A tyrosine sits just past the end of a strand in ribosome-binding factor A from Ignavibacteriota, offering a broad aromatic face to anything that docks beside it. The site around it mixes leucines with small polar side chains, and includes backbone groups open to hydrogen bonding. This protein is our target, and the binder is a helical miniprotein of 92 residues.

Target sequence: MSVRQEKISSLIQETLSNIFLQKVLDPELGLVTITKTKVTPDLKIAKVYLSVYEKDKRSYVLEHIESIKGFIRSELAKKVNLRYTPELQFYIDDTMDYVEKMNEIFNNLKDDSNKENEAN

Starting binder: HEEPTEEELARALVLVHALQKRLLEFRAAMRRIREELKANPGDAAKRRKLRRRSRRKKRRLLRAIRRLMREAGGSKQYQRQFRIMERVVEQQ

Computed backbone of the complex, before any changes:
């Protein structure tokens, strides 16, 4: 990714994260974090990756965010000074699935780990 | 800058979500305090108690965010997430 693409991606990610925290998140939506934003080389599309803490809410969150996409893009356009505000595409970040898999492994090793810590 | 491992990113994300949960709880608590202040305009003792409670909650959350920023290390993008949360709390 070019330096310009990286700068624009970072600007959009920071701005959207603020918009989410202040104007989008509520108790029904739950915990949603923007973990990655990638702007296409032509700068016309921003791919926004969402981590949804409650795995069973992924479809609901995605549908809700899509339903207010116009509002989100409008807020983004107000806060960033870009000639063209990119279109937003939202995707699920499955990093939490990896954490769940690692937690299962750690839980299976938990007794042995505790014994080592106690011996010290 | 070296790229963090997938395990390091996953650990940082768990911490981001943990703080985000506390941030949502903090917002709900502040909303309740504001409503109680509105309901008790003439009760100076209760209003002082409510304002102390809000300041204490704010300080505790800021301390937690700042500790995690120091301890989490790792990806520049997750450090940015912690900093955004810190700023949102400070502005309350």
């Amino acid at each position: 990714m070019s330096v310009r693409q990286e700068k624009i991606s970072s600007l959009i990610q920071e701005t959207l994260s603020n918009i989410f925290l202040q104007k989008v998140l509520d108790p029904e939506l739950g915990l949603v974090t923007i973990t990655k934003t990638k702007v296409t080389p032509d700068l016309k599309i921003a791919k926004v990756y969402l981590s949804v803490y409650e795995k069973d809410k992924r479809s609901y969150v995605l549908e809700h965010i899509e339903s207010i996409k116009g509002f989100i893009r409008s807020e983004l356009a107000k806060k960033v000074n870009l000639r063209y505000t990119p279109e937003l595409q939202f995707y699920i970040d499955d990093t939490m699935d990896y954490v769940e898999k690692m937690n299962e492994i750690f839980n299976n090793l938990k007794d042995d780990s505790n014994k080592e810590n106690e011996a010290n | 800058h070296e790229e963090p491992t997938e395990e390091e990113l996953a650990r940082a994300l768990v911490l981001v979500h943990a703080l985000q949960k506390r941030l949502l709880e903090f917002r709900a608590a502040m909303r309740r305090i504001r409503e109680e202040l509105k309901a008790n305009p003439g009760d100076a003792a209760k209003r002082r108690k409510l304002r102390r409670r809000s300041r204490r909650k704010k300080r505790r959350l800021l301390r937690a965010i700042r500790r995690l920023m120091r301890e989490a290390g790792g990806s520049k993008q997750y450090q940015r997430q912690f900093r955004i949360m810190e700023r949102v709390v400070e502005q309350q």

Every structure and outcome here is a computational prediction, and none has been measured. A script chooses the edits and applies them to the best design so far, called the parent sequence. At the start, the binder meets the target through helix 1, helix 3 and the loop leading into helix 3.

The first variant makes the edit Q20→K in helix 1 and scores level with the parent sequence. The glutamine lies against the target's L25 and L31 and hydrogen bonds to T33 and the V32 backbone. Lysine keeps those bonds and leans on target L21 instead, so one long polar side chain seems able to replace another. The edit is not kept.

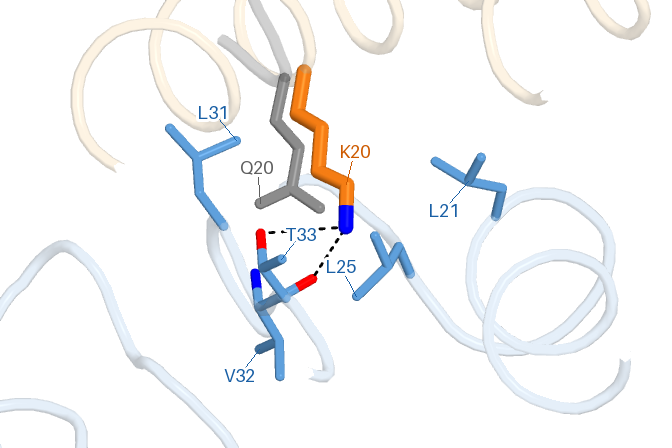
Q20→K near target L21, L25, L31, V32 and T33, with the old side chain gray, the new one orange and target residues blue. Each close-up shows one of several predicted models, with close polar atoms joined by dashes; the discussion ignores those that don't recur across predictions.

With Q20→F at the same position, computed binding goes down. The variant cannot be placed reliably on the target, so there are no new contacts to read. A rigid ring may fit poorly where a slender, flexible side chain reaches toward the target's strand. Q20 stays.

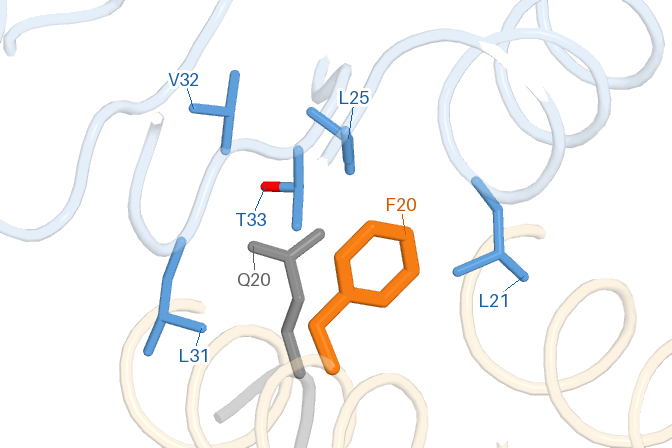
Q20→F among target L21, L25, L31, V32 and T33.

A18→P, also in helix 1, leaves predicted affinity about where it was. Neither residue makes lasting contact with the target, but proline tends to distort helices, and other contacts do move. Binder H17 loses target S51 and binder V16 loses T33, while binder L9 picks up T35 and T95. Gains may offset losses, and alanine remains.

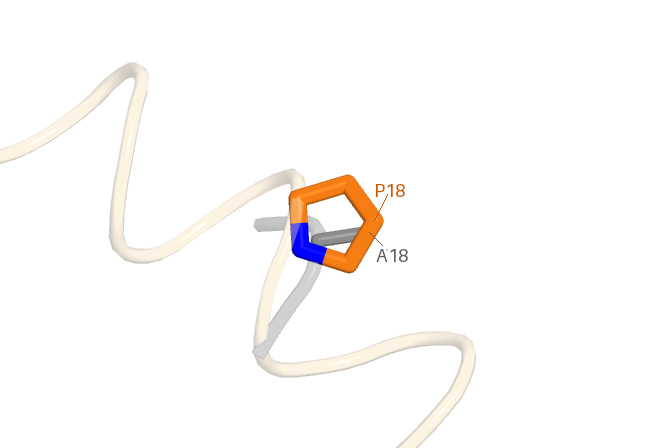
A18→P, with no target residue close enough to draw.

The edit K21→Q makes no real difference to computed binding. Both side chains rest on target L31, which suggests that this contact needs the carbon stem more than the positive charge. A hydrogen bond appears elsewhere, between binder R80 and target S10, but the parent sequence stands.

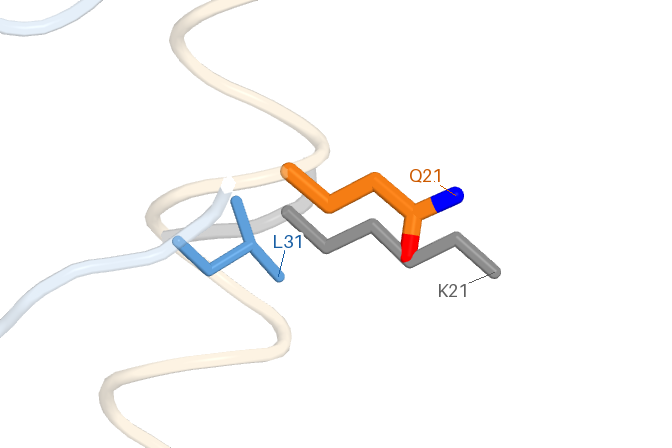
K21→Q beside target L31.

Next comes H17→F, midway along the contact face of helix 1, and predicted affinity rises sharply. Histidine sits against the target's L31, S51 and Y53, hydrogen bonding to S51. Phenylalanine gives up that bond, keeps the same neighbours and extends to V32 and T33. The likely reason for the gain is that a patch lined by leucine, valine and tyrosine prefers a nonpolar ring to a polar one, which is costly to pull out of water. This variant becomes the parent sequence.

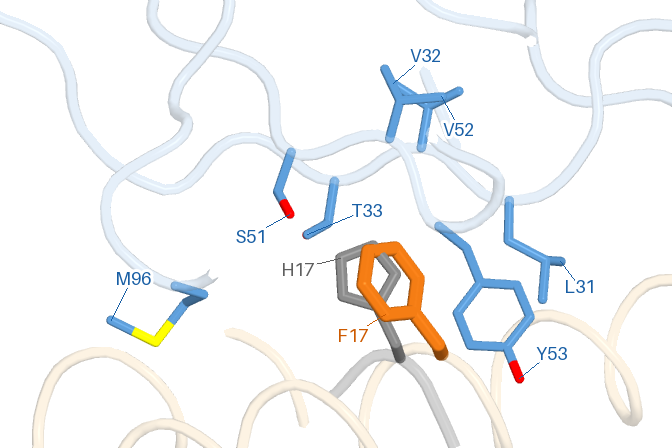
H17→F with target L31, V32, T33, S51 and Y53 around it.

A variant pairing F17→W with Y78→F, in helix 3, underperforms in silico. Tryptophan reaches the target's V52, M102 and F106 and hydrogen bonds to T33, but no longer lies against V32. Binder residue 78 only grazes target T35 in either form. The larger ring may sit less comfortably despite its reach, though the effects of the two edits cannot be separated. Both are dropped.

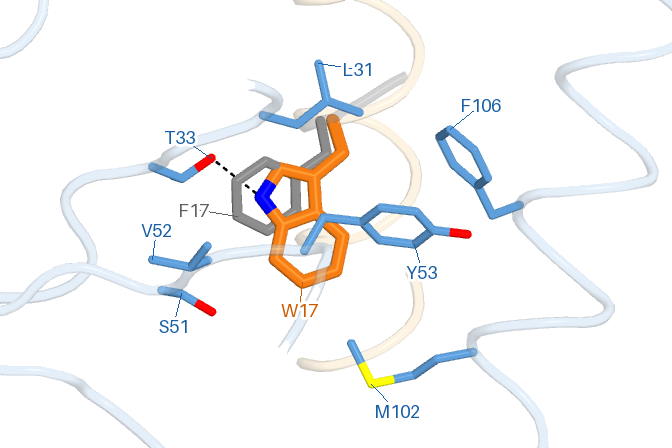
F17→W near target L31, T33, Y53, M102 and F106, with the old binder laid onto the new pose.

L24→F scores about the same as the parent sequence. The binder's leucine already touches L25 and D26 in a target loop, and phenylalanine adds P27 and L31. Meanwhile binder Q20 loses L25 and binder K21 loses L31, so the ring may simply take over surface that its neighbours were covering. Leucine is retained.

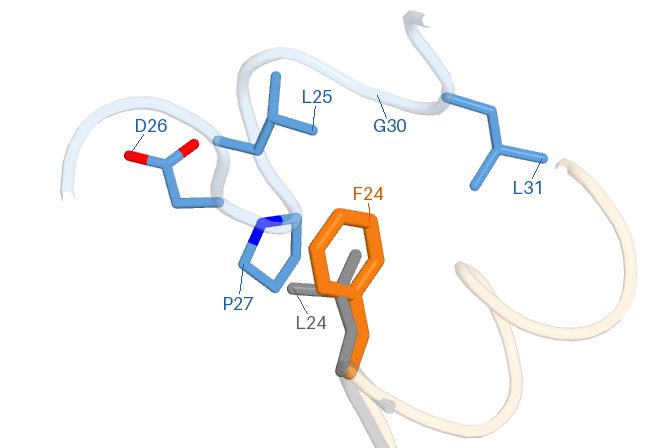
L24→F by target L25, D26, P27 and L31, with the old binder overlaid on the new pose.

Combining L13→K with Y78→F is predicted to impair binding. Binder L13 nestles against the target's S51 and M96, whereas lysine offers only a hydrogen bond to S51. Binder residue 78 loses its faint touch on T35, and the whole pose shifts, bringing the early turns of helix 1 onto target Y98. Putting a charge in place of a greasy contact is a plausible cause, but Y78→F may contribute. Neither is kept.

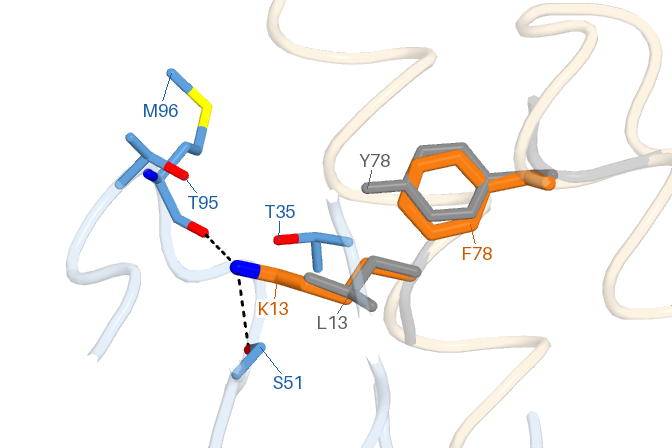
L13→K and Y78→F with target T35, S51, T95 and M96, the old binder superimposed on the new pose.

Near the start of helix 1, E7→Y leaves computed binding essentially unchanged. Glutamate has no stable partner on the target, and tyrosine only brushes target I105. The position seems too peripheral for a large ring to bury much surface, and E7 stays.

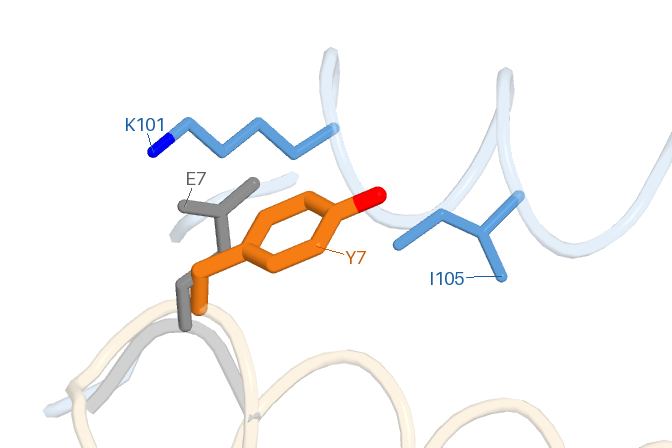
E7→Y near target K101 and I105, with the old binder laid onto the new pose.

When F17→I and Q20→A are made together, predicted affinity falls steeply. No dependable pose emerges. In the parent sequence, F17 covers the patch between target L31 and Y53, while Q20 touches L21 and L25 and bonds to the V32 backbone. Shrinking both probably hollows out the middle of the interface, although the share of each edit is unknown. The variant is discarded.

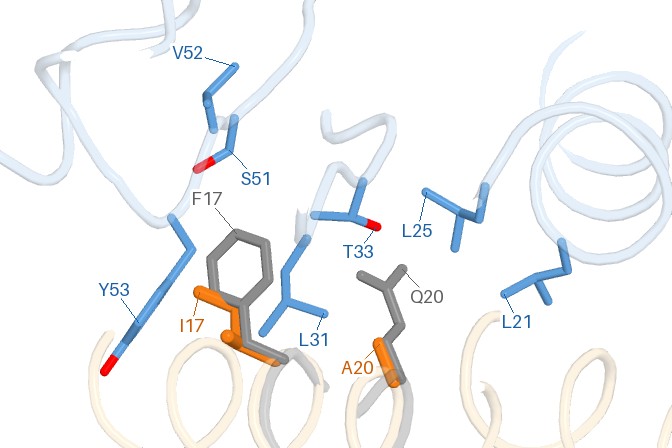
F17→I and Q20→A laid onto the earlier design's pose, near target L21, L25, L31, T33, S51 and Y53.

The variant carrying L23→Y scores above the parent sequence. Leucine at this helix 1 position rests on target L21. Tyrosine preserves that contact and adds a hydrogen bond to the L21 backbone, while binder R27 gains one to the backbone of target L25. A ring tipped with a hydroxyl appears well suited to a spot where a nonpolar side chain lies beside an available backbone group. Y23 is carried forward with F17.

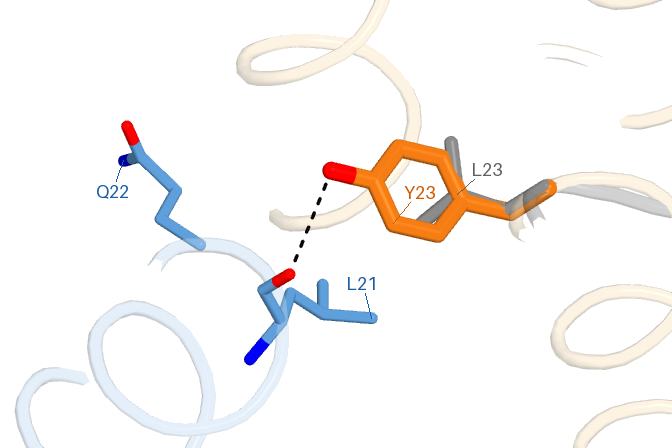
L23→Y beside target L21 and Q22, with the old binder overlaid on the new pose.

Reversing a charge with K21→E has little effect on predicted affinity. Glutamate still lies on target L31 and forms a salt bridge with target K110. On helix 3, R80 replaces R87 as the partner of target E14. Exposed salt bridges often earn little because water competes for the charges, which may be the case here. The edit is left behind.

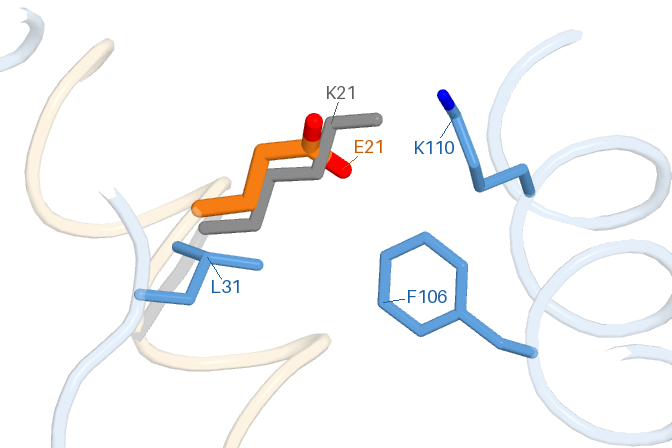
K21→E with target L31, F106 and K110.

V14→S performs on a par with the parent sequence in silico. Valine touches target F106, and the smaller, polar serine has no persistent contact. That nonpolar touch apparently contributes little, but the swap brings no benefit either, so valine remains.

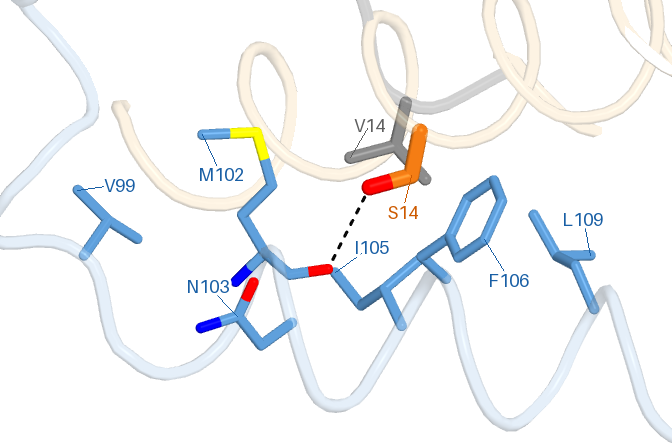
V14→S near target M102, I105, F106 and L109.

With Q77→K in the binder's loop and R80→M in helix 3, computed binding goes far down. In the parent sequence, Q77 lies against target T35 and hydrogen bonds to its backbone, and R80 bonds to target S10. The variant has no trustworthy pose to compare. Losing these polar links could loosen this side of the interface, but neither edit can take the blame alone, and both are rejected.

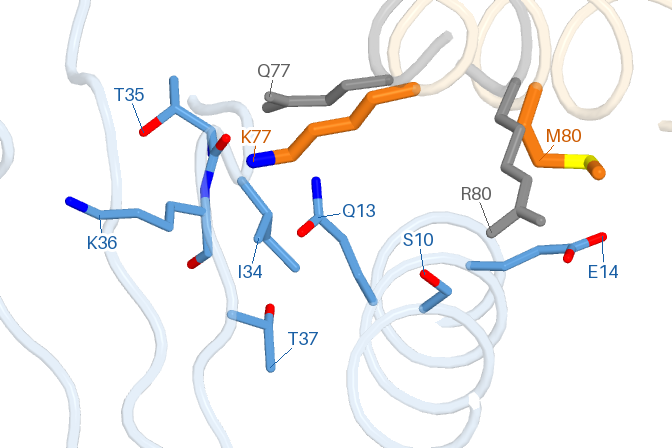
Q77→K and R80→M laid onto the earlier design's pose, near target S10, Q13, E14 and T35.

Another pair, Q20→M and R80→A, scores roughly even with the parent sequence. Methionine trades the bond to the target's V32 backbone for close contact with L25, V32 and T33. Alanine gives up the bond to target S10 and touches E14. Unless the edits offset each other, neither hydrogen bond is essential, which hints that Q77→K mattered in the previous variant. The parent sequence is unchanged.

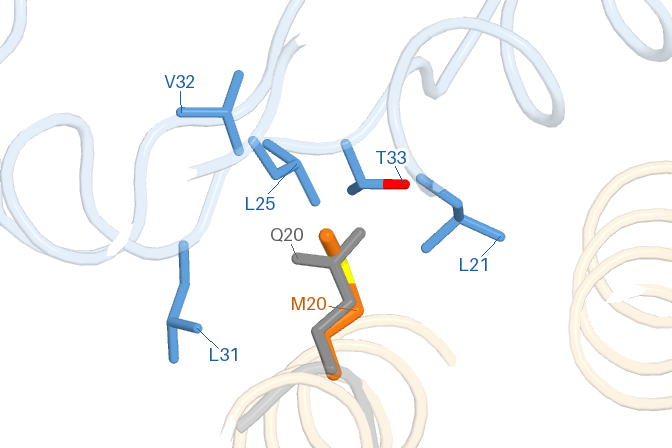
Q20→M among target L21, L25, L31, V32 and T33.

Y23→R together with Q77→T is predicted to impair binding severely. Arginine holds on to target L21 and its backbone, much as tyrosine does. The shorter threonine loses the bond to the target's T35 backbone and only skims Q13 and T35. The contacts therefore point toward position 77, though a cost from the new charge at 23 cannot be excluded. Neither edit is adopted.

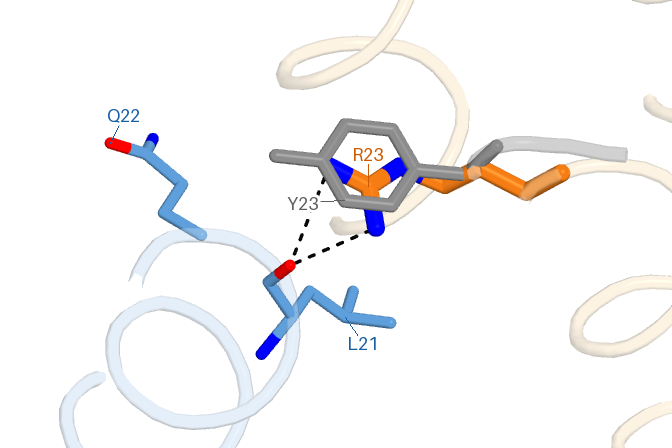
Y23→R beside target L21 and Q22.

Shortening two helix 3 side chains, Q81→N and I84→V, gives a variant that outperforms the parent sequence in silico. Asparagine keeps the hydrogen bond to the target's I34 backbone and adds one to T33. Valine touches target E14, S17 and N18, as isoleucine does, and binder R80 now also rests on S10. Smaller side chains may let the helix settle more snugly, but the credit belongs to the pair. Both edits enter the parent sequence.

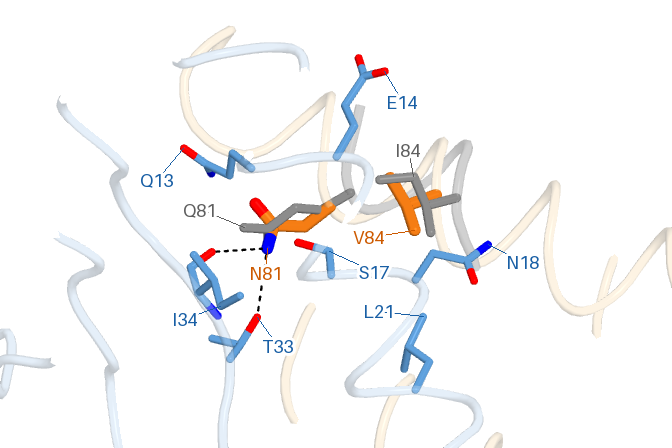
Q81→N and I84→V with target E14, S17, N18, T33 and I34.

On that background, R80→F makes predicted affinity fall. Arginine stretches along the target's S10, Q13 and E14 and hydrogen bonds to S10, while phenylalanine merely touches S10. Since alanine is tolerated here in an earlier pair, the trouble may be a bulky nonpolar ring against a polar helix face as much as the missing bond. R80 stays.

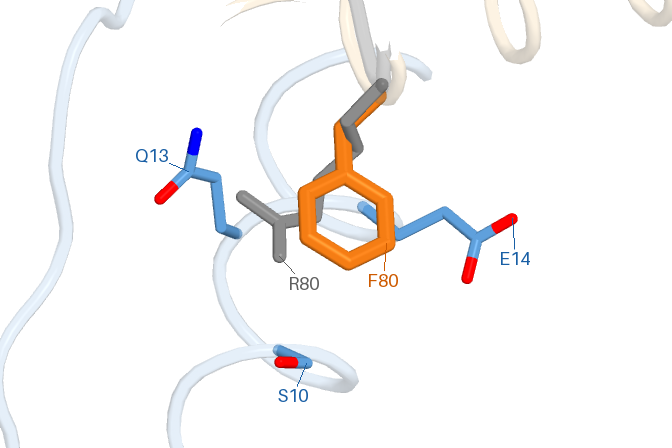
R80→F facing target S10, Q13 and E14.

The best design overall carries H17→F, L23→Y, Q81→N and I84→V. It scores far above the starting binder, and its interface is predicted with confidence.

Final binder: HEEPTEEELARALVLVFALQKRYLEFRAAMRRIREELKANPGDAAKRRKLRRRSRRKKRRLLRAIRRLMREAGGSKQYQRNFRVMERVVEQQ

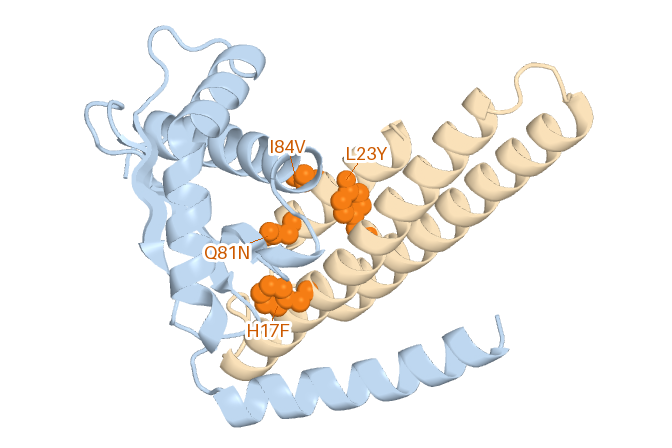
The final complex, with the target pale blue, the binder pale orange and side chains that differ from the start as orange spheres.

Above all, the predictions favor phenylalanine at binder position 17, filling the patch formed by the target's L31, V32, T33, S51 and Y53. Histidine scores far below it, and the paired edits containing tryptophan or isoleucine also lose ground. Along the same helix, the predictions favor tyrosine at 23, which both covers target L21 and bonds to its backbone, and a long, flexible side chain at 20, where glutamine, lysine and apparently methionine all serve. Leucine at 13 is probably worth keeping against target M96. The edits tried at binder positions 7, 14, 18, 21 and 24 change little, even when they add contacts.

On helix 3, the favored arrangement is asparagine at 81 together with valine at 84, and arginine at 80 facing the target's polar S10, Q13 and E14. Glutamine is the cautious choice at 77, because both variants that replace it fare very badly, although each carries another edit and Q77 is not among the final design's contacts. Similar caution applies to Y78, which is only ever replaced in losing pairs. The predictions argue against phenylalanine at 20 or 80, against shrinking 17 and 20 together and, more tentatively, against a charge at 13.